# Editing a nanobody against a Peptococcus GntR regulator

The target is a GntR family transcriptional regulator from Peptococcus: MILIDQRSRVPIYEQIQENFEMLVLTGALKRDEQLPGVRTLAKELAINPNTIAKAYQLMEVAGIIYSLPGRGSFIALTADELRQRHRPQALQKFREVTFHLKEVGVAETEARAEVSRIYASPSEGRDKNDSRSESDEKI

The starting nanobody, numbered sequentially along its chain, is: EVQLVESGGGQVETGGSLRLSCQASGSISEFKMLAWFRQRPGKEREFVATILTIGDYKTYGSSVKGRFTISRDNAKSTVYLQMNSLKPEDTAVYYCYARSKYYHSWGQGTQVTVSS

The predicted pose of the binder on its target:
Amino acid sequence: MILIDQRSRVPIYEQIQENFEMLVLTGALKRDEQLPGVRTLAKELAINPNTIAKAYQLMEVAGIIYSLPGRGSFIALTADELRQRHRPQALQKFREVTFHLKEVGVAETEARAEVSRIYASPSEGRDKNDSRSESDEKI
Amino acid sequence: EVQLVESGGGQVETGGSLRLSCQASGSISEFKMLAWFRQRPGKEREFVATILTIGDYKTYGSSVKGRFTISRDNAKSTVYLQMNSLKPEDTAVYYCYARSKYYHSWGQGTQVTVSS
């Protein structure tokens, strides 16, 4: 059992899903690549195998992975597909936070400056090979 | 924000080995992902190896699996890439990468050249 879980308020199975999504977004795992077996990953992370199995089950229900009986679990989405999937939820969270900023008296110019600071930070280098022309879509 | 500086690059013959180091200006234990990427001549930057800080889970690009090993030393705030059985197609600029919840950071890169 690993100690990292003890300090996080995020459930372990959610942390596992977030990590695999990050691997897909960065290109470390590609569509149709096989995930580690449940027991293998549980040993590597020192986590209960049932927790890994739950994470894999939830990712499969969410369509992030697919399973082939006797073969294991595999990435179902490309990085671009995963980004598109998260866009509506990310924008909704942004709207909620922005409304709260307005409620507490943050001026629009201050809010815009915060956005600009975040977007000024260097990205992961570049987008996937196939998405050059679509990277500048408006908010 | 943490700065990353790579070292250990150079020229080596086919079949040789190199060990890259990535020194962070602060703690690396805060990051969710530590990784190495590379950019081969005329190509896009590509994934090489990663270590996720939750449980030190490691994964590798298919072209380097079994030959390269990623590791870290939190006390020294350093990430390593051991590269064995090097091939000419491993010639690239190698970049250290760290990602947290709030930001990511890239190193400046270190050149690795594998001669035939």

None of these binders has been made or tested; their structures and binding outcomes are all computed.

## 1. Design p.Thr50Arg/p.Leu52Asn

Following p.Thr50Arg/p.Leu52Asn, predicted binding is greatly impaired, so the starting sequence remains the template, the best design so far. In the binder's CDR2, Thr50 grazes target Leu23 and Ala28, while Leu52 rests against target Asn19 and Leu23. The variant has no reliable pose, but charged and polar replacements plausibly suit this largely nonpolar patch poorly.

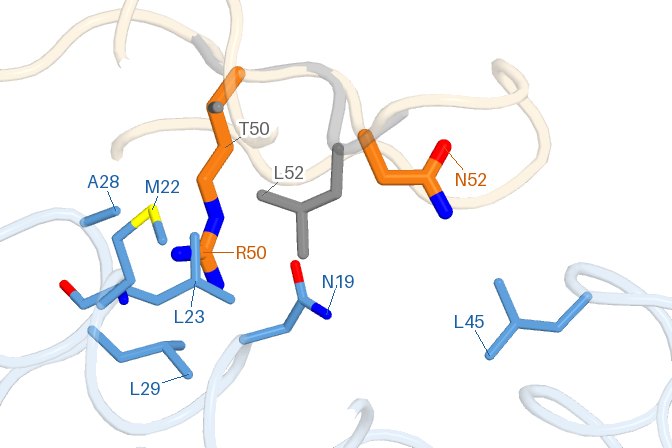
Edits p.Thr50Arg/p.Leu52Asn overlaid on the template pose, with old side chains gray, new ones orange and target residues, including Asn19, Leu23 and Ala28, blue. The close-ups each come from a single predicted structure, whose polar contacts are dashed; the text follows the consensus of the predictions, so the two can differ.

## 2. Design p.Asp56Ser/p.Tyr57Asp

Against the template, p.Asp56Ser/p.Tyr57Asp is predicted to bind far more weakly and is discarded. In CDR2, Asp56 has no lasting target contact, whereas Tyr57 lies against target Pro36 and Leu41. The new complex is uncertain; replacing that ring with a short acid probably sacrifices hydrophobic packing.

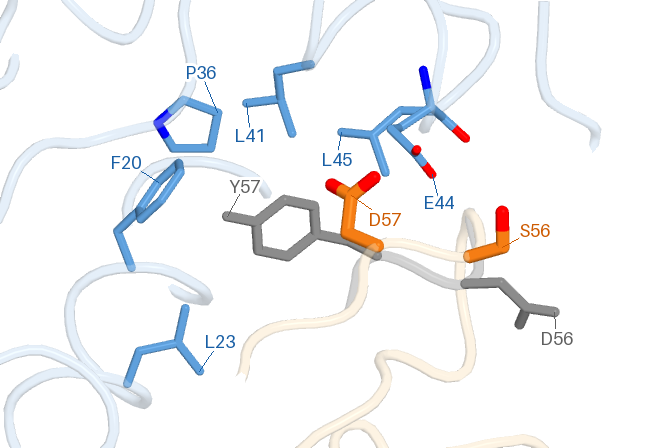
Edits p.Asp56Ser/p.Tyr57Asp overlaid on the template pose, with target Pro36, Leu41 and Glu44.

## 3. Design p.Asp56Gly/p.Ser100Lys

The p.Asp56Gly/p.Ser100Lys variant brings no clear gain or loss in predicted binding, and the template stands. CDR2 position 56 makes no stable contact either way. In CDR3, Lys100 just reaches target Met22, where serine had no steady partner. The pose shifts and binder Lys101 gains a salt bridge to target Glu18. Such bridges often yield little, because both charges must shed water.

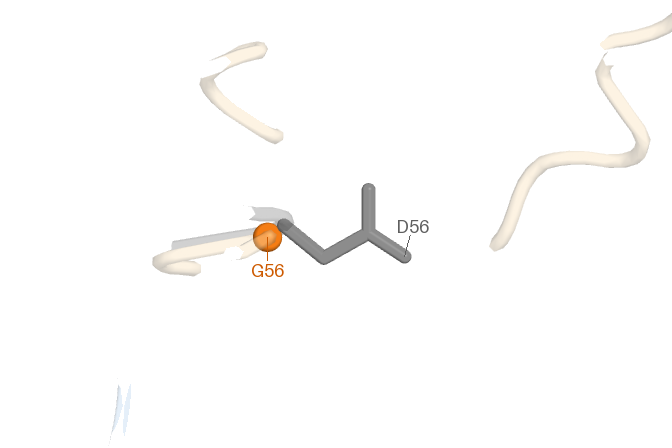
Edit p.Asp56Gly, with no target residue near enough to draw.

## 4. Design p.Thr50Leu/p.His104Tyr

For p.Thr50Leu/p.His104Tyr, the computed verdict is a severely impaired binder, and neither edit is kept. Template His104, in CDR3, hydrogen-bonds to the backbone of target Pro122 and leans on Ser123; binder Thr50 only skims target Leu23 and Ala28. The variant cannot be placed confidently. Tyrosine may lose the hydrogen-bond geometry, or leucine may fit poorly at position 50.

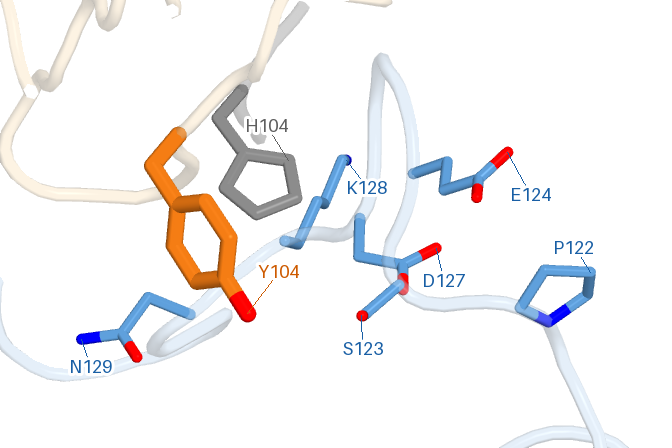
Edit p.His104Tyr, with target Pro122, Ser123 and Glu124.

## 5. Design p.Lys32Trp/p.Ile54Tyr

The p.Lys32Trp/p.Ile54Tyr variant is expected to engage the target much less strongly than the template, which stays. Lys32 in CDR1 contacts target Met22, and Ile54 in CDR2 brushes target Gln15, Asn19 and Leu45. Either new ring might be hard to accommodate, but without a dependable pose the cause remains open.

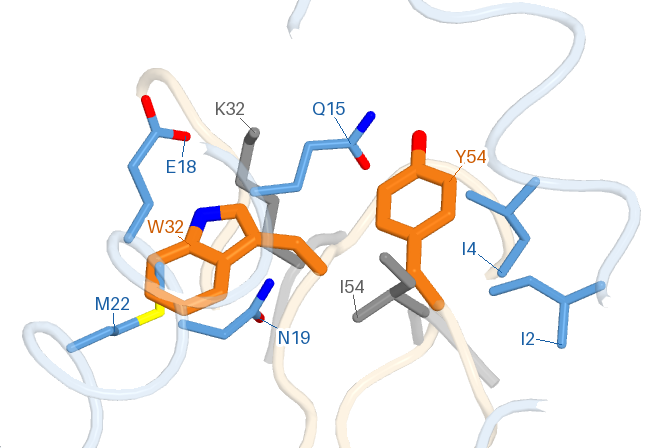
Edits p.Lys32Trp/p.Ile54Tyr overlaid on the template pose, with target Gln15, Asn19 and Met22.

## 6. Design p.Lys32Gln/p.Leu52Asn

The prediction for p.Lys32Gln/p.Leu52Asn is a loss, leaving the template unchanged. The edits replace Lys32, against target Met22, and Leu52, against target Asn19 and Leu23; the new contacts are unresolved. Both designs containing Asn52 lose ground, suggesting that this position needs its nonpolar side chain, although neither isolates the edit.

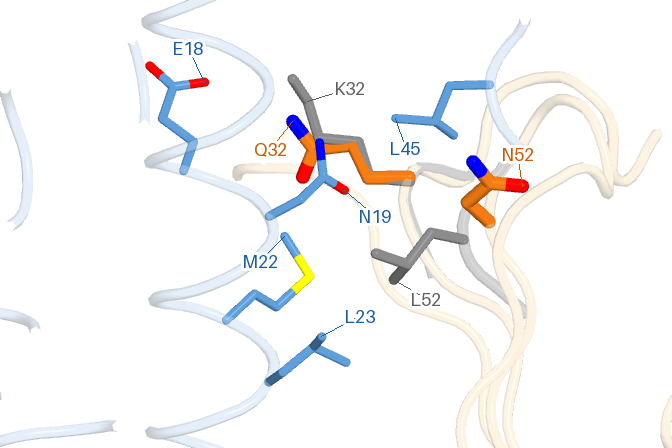
Edits p.Lys32Gln/p.Leu52Asn overlaid on the template pose, with target Asn19, Met22 and Leu23.

## 7. Design p.Thr53Trp/p.Gly55Tyr

Following p.Thr53Trp/p.Gly55Tyr, the complex shows impaired predicted binding, and the pair is set aside. In the template's CDR2, Thr53 has no consistent partner and Gly55 lightly touches target Glu44 and Leu45. The edits add two bulky rings to one loop, but no trustworthy pose shows whether either is the obstacle.

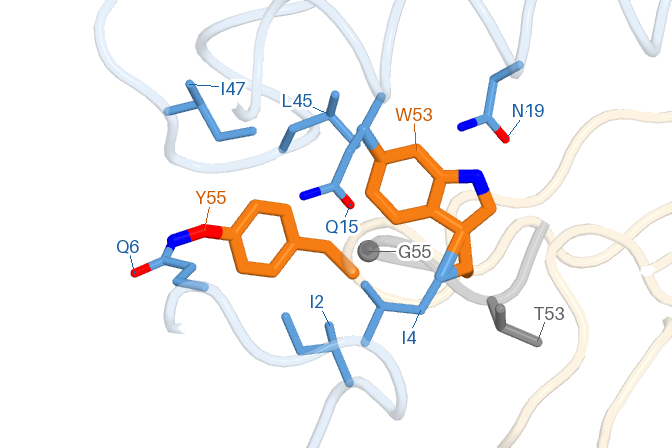
Edits p.Thr53Trp/p.Gly55Tyr, with target Gln15, Asn19, Leu45 and Ile47.

## 8. Design p.Thr53Lys/p.Gly55Tyr

Against the template, p.Thr53Lys/p.Gly55Tyr is predicted to bind more strongly, and it becomes the new template. Lys53, like threonine, makes no steady contact, but Tyr55 settles against target Leu45 and Ile47, offering a ring where glycine had no side chain. The pose shifts: binder Ile54 gains packing with target Ile16 and Asn19, and binder Tyr57 trades target Pro36 for Leu45.

The added hydrophobic contact probably helps. Yet design 7 also has Tyr55 and differs only at position 53, so a residue without a target partner can decide the outcome. Lysine may simply tolerate solvent better than tryptophan does.

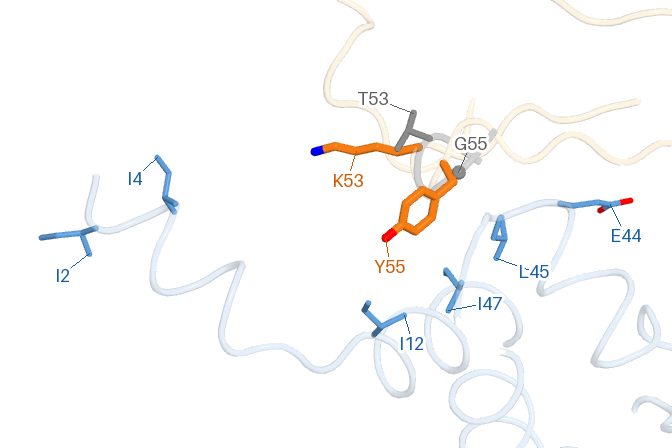
Edits p.Thr53Lys/p.Gly55Tyr, with target Glu44, Leu45 and Ile47.

## 9. Design p.Ile54Phe/p.Ser105Asn

The p.Ile54Phe/p.Ser105Asn variant is a keeper: it is predicted to bind better, and both edits join the template. Phe54 retains isoleucine's contacts with target Gln15, Ile16 and Asn19 and extends to Leu45 and Ile47. CDR3 position 105 merely exchanges a glancing contact with target Ser123 for one with Pro122. The ring's wider nonpolar reach is the likelier explanation, though the edits are not tested apart.

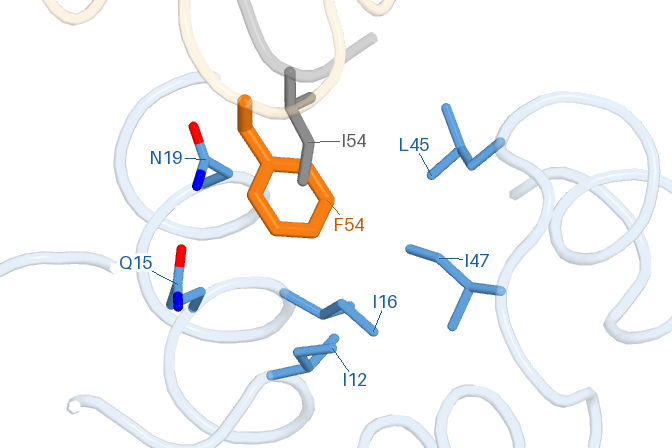
Edit p.Ile54Phe, with target Gln15, Ile16, Asn19, Leu45 and Ile47.

## 10. Design p.Lys32Trp/p.Thr50Phe

For p.Lys32Trp/p.Thr50Phe, the modelled verdict is a much poorer binder, so the template holds. Lys32 contacts target Met22 but sits near the like charge of Arg7, while binder Thr50 grazes target Leu23. Any relief of that repulsion is not enough, and the variant lacks a convincing pose. Both Trp32 designs fare badly, as does every enlargement of Thr50 so far, so crowding at either site is plausible.

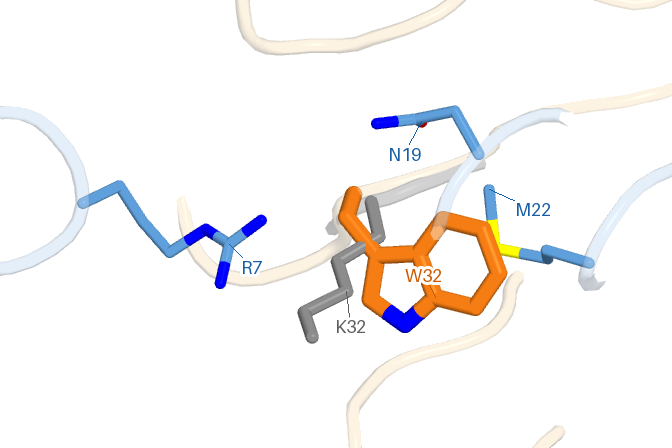
Edit p.Lys32Trp overlaid on the template pose, with target Arg7, Asn19 and Met22.

## 11. Design p.Tyr97Arg/p.Asn105Ile

The p.Tyr97Arg/p.Asn105Ile variant is expected to engage the target less strongly than the template and is not carried forward. In CDR3, Arg97 preserves tyrosine's contact with target Thr26, while Ile105 loses asparagine's faint touch on target Pro122. The pose moves, and framework Phe37 loses its packing against target Thr26. Thus an edited position can keep its partner while a contact elsewhere is lost.

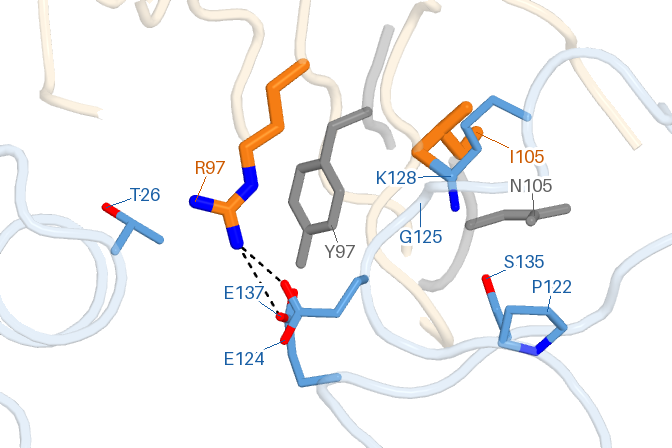
Edits p.Tyr97Arg/p.Asn105Ile, with target Thr26, Pro122 and Glu124.

## 12. Design p.Met33Ile/p.Phe54Ile

The prediction for p.Met33Ile/p.Phe54Ile is a large loss, and the template is retained. Met33 in CDR1 lies across target Met22 and Thr26, and binder Phe54 spans the patch around target Ile16 and Leu45. The variant's placement is uncertain. Restoring Ile54 probably gives up the ring's reach, and the shorter, branched Ile33 may not follow methionine's flexible path.

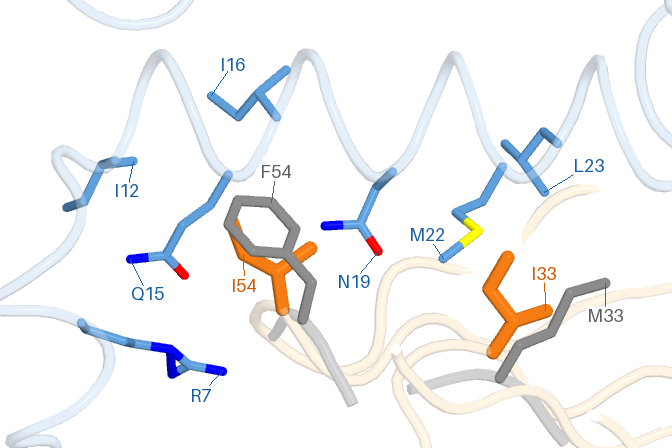
Edits p.Met33Ile/p.Phe54Ile, with target Ile16, Asn19 and Met22.

## 13. Design p.Thr50Phe/p.Tyr55Trp

Following p.Thr50Phe/p.Tyr55Trp, computed binding falls sharply, and neither edit is adopted. Thr50 hardly meets target Leu23, whereas Tyr55 sits against target Leu45 and Ile47. No reliable pose emerges. Tryptophan could overfill the tyrosine site, but Phe50 also accompanies the large loss in design 10 and might suffice to explain this one.

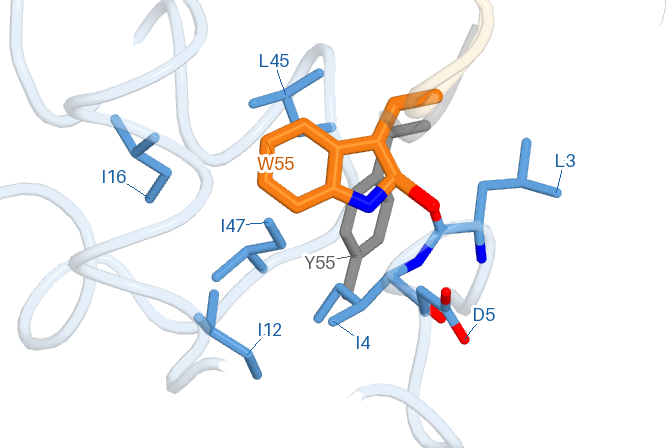
Edit p.Tyr55Trp, with target Ile12, Ile16, Leu45 and Ile47.

## 14. Design p.Leu52Tyr/p.Tyr97Ser

Against the template, p.Leu52Tyr/p.Tyr97Ser is predicted to bind far more weakly and is rejected. Leu52 fits against target Asn19 and Leu23, and binder Tyr97 against target Thr26. The new contacts cannot be assigned, but tyrosine may be too large for the first site and serine too small for the second.

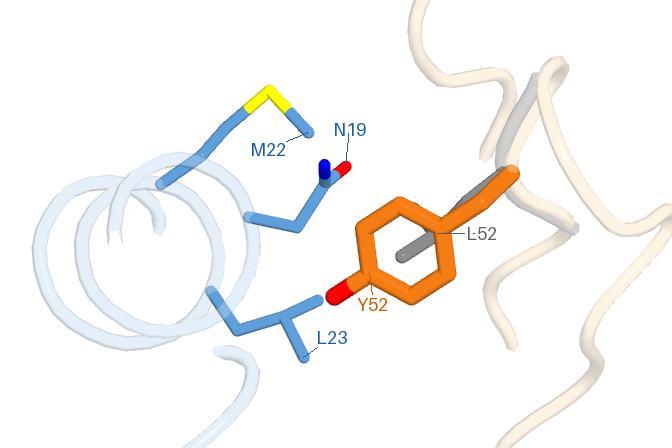
Edit p.Leu52Tyr overlaid on the template pose, with target Asn19, Met22 and Leu23.

## 15. Design p.Lys53Leu/p.Asn105Tyr

The p.Lys53Leu/p.Asn105Tyr variant is one to drop, with far worse predicted binding. Lys53 has no stable partner, Asn105 only brushes target Pro122, and the variant's pose is unresolved, so contacts do not explain the result. Together with design 7, it hints that position 53 disfavors hydrophobic side chains.

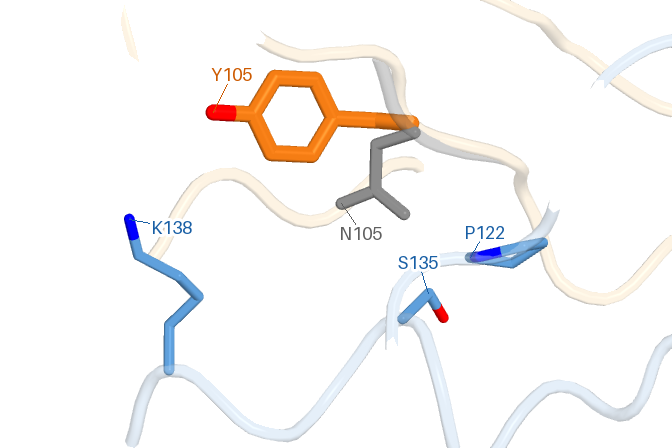
Edit p.Asn105Tyr overlaid on the template pose, with target Pro122, Ser135 and Lys138.

## What this target wants from a binder

The best overall is design 9, carrying p.Thr53Lys/p.Ile54Phe/p.Gly55Tyr/p.Ser105Asn. It is predicted to bind far better than the start, with moderate confidence in its modelled interface.

Its sequence is: EVQLVESGGGQVETGGSLRLSCQASGSISEFKMLAWFRQRPGKEREFVATILKFYDYKTYGSSVKGRFTISRDNAKSTVYLQMNSLKPEDTAVYYCYARSKYYHNWGQGTQVTVSS

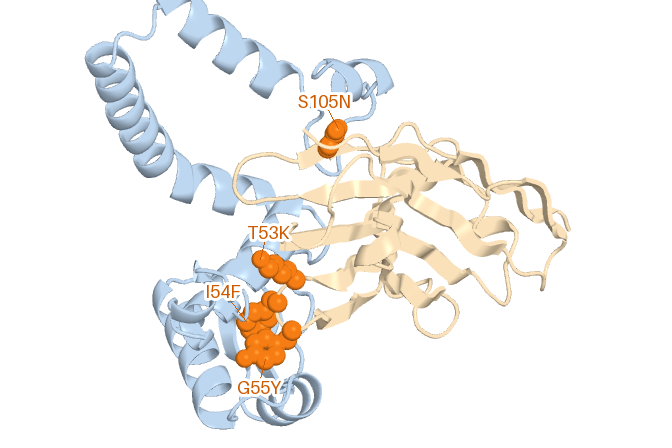
The whole final complex, with the target pale blue, the binder pale orange and side chains that differ from the start as orange spheres.

The predictions favor a CDR2 with a hydrophobic, aromatic face: Leu52 against target Asn19 and Leu23, Phe54 reaching from target Ile16 to Leu45 and Ile47, Tyr55 sharing the latter two, and Tyr57 against target Leu41, Glu44 and Leu45. Position 53 appears better kept polar.

Target Met22 and Thr26 form a second patch, covered by the binder's long Lys32, Met33 and Arg99 side chains and its Phe37 and Tyr97 rings. Binder Phe47, His104 and Trp106 add ring contacts with target Ala28, Glu124 and Ser123, respectively, and binder Arg45 forms a salt bridge with target Asp130.

Because the edits come in pairs, the cautions are inferences. The predictions favor keeping position 50 small and retaining Met33, Leu52, Tyr97 and His104, while avoiding tryptophan at 32, an acid at 57 and large hydrophobic residues at 53 or 105. Added aromatic bulk is favored only at 54 and 55, as phenylalanine and tyrosine alongside Lys53.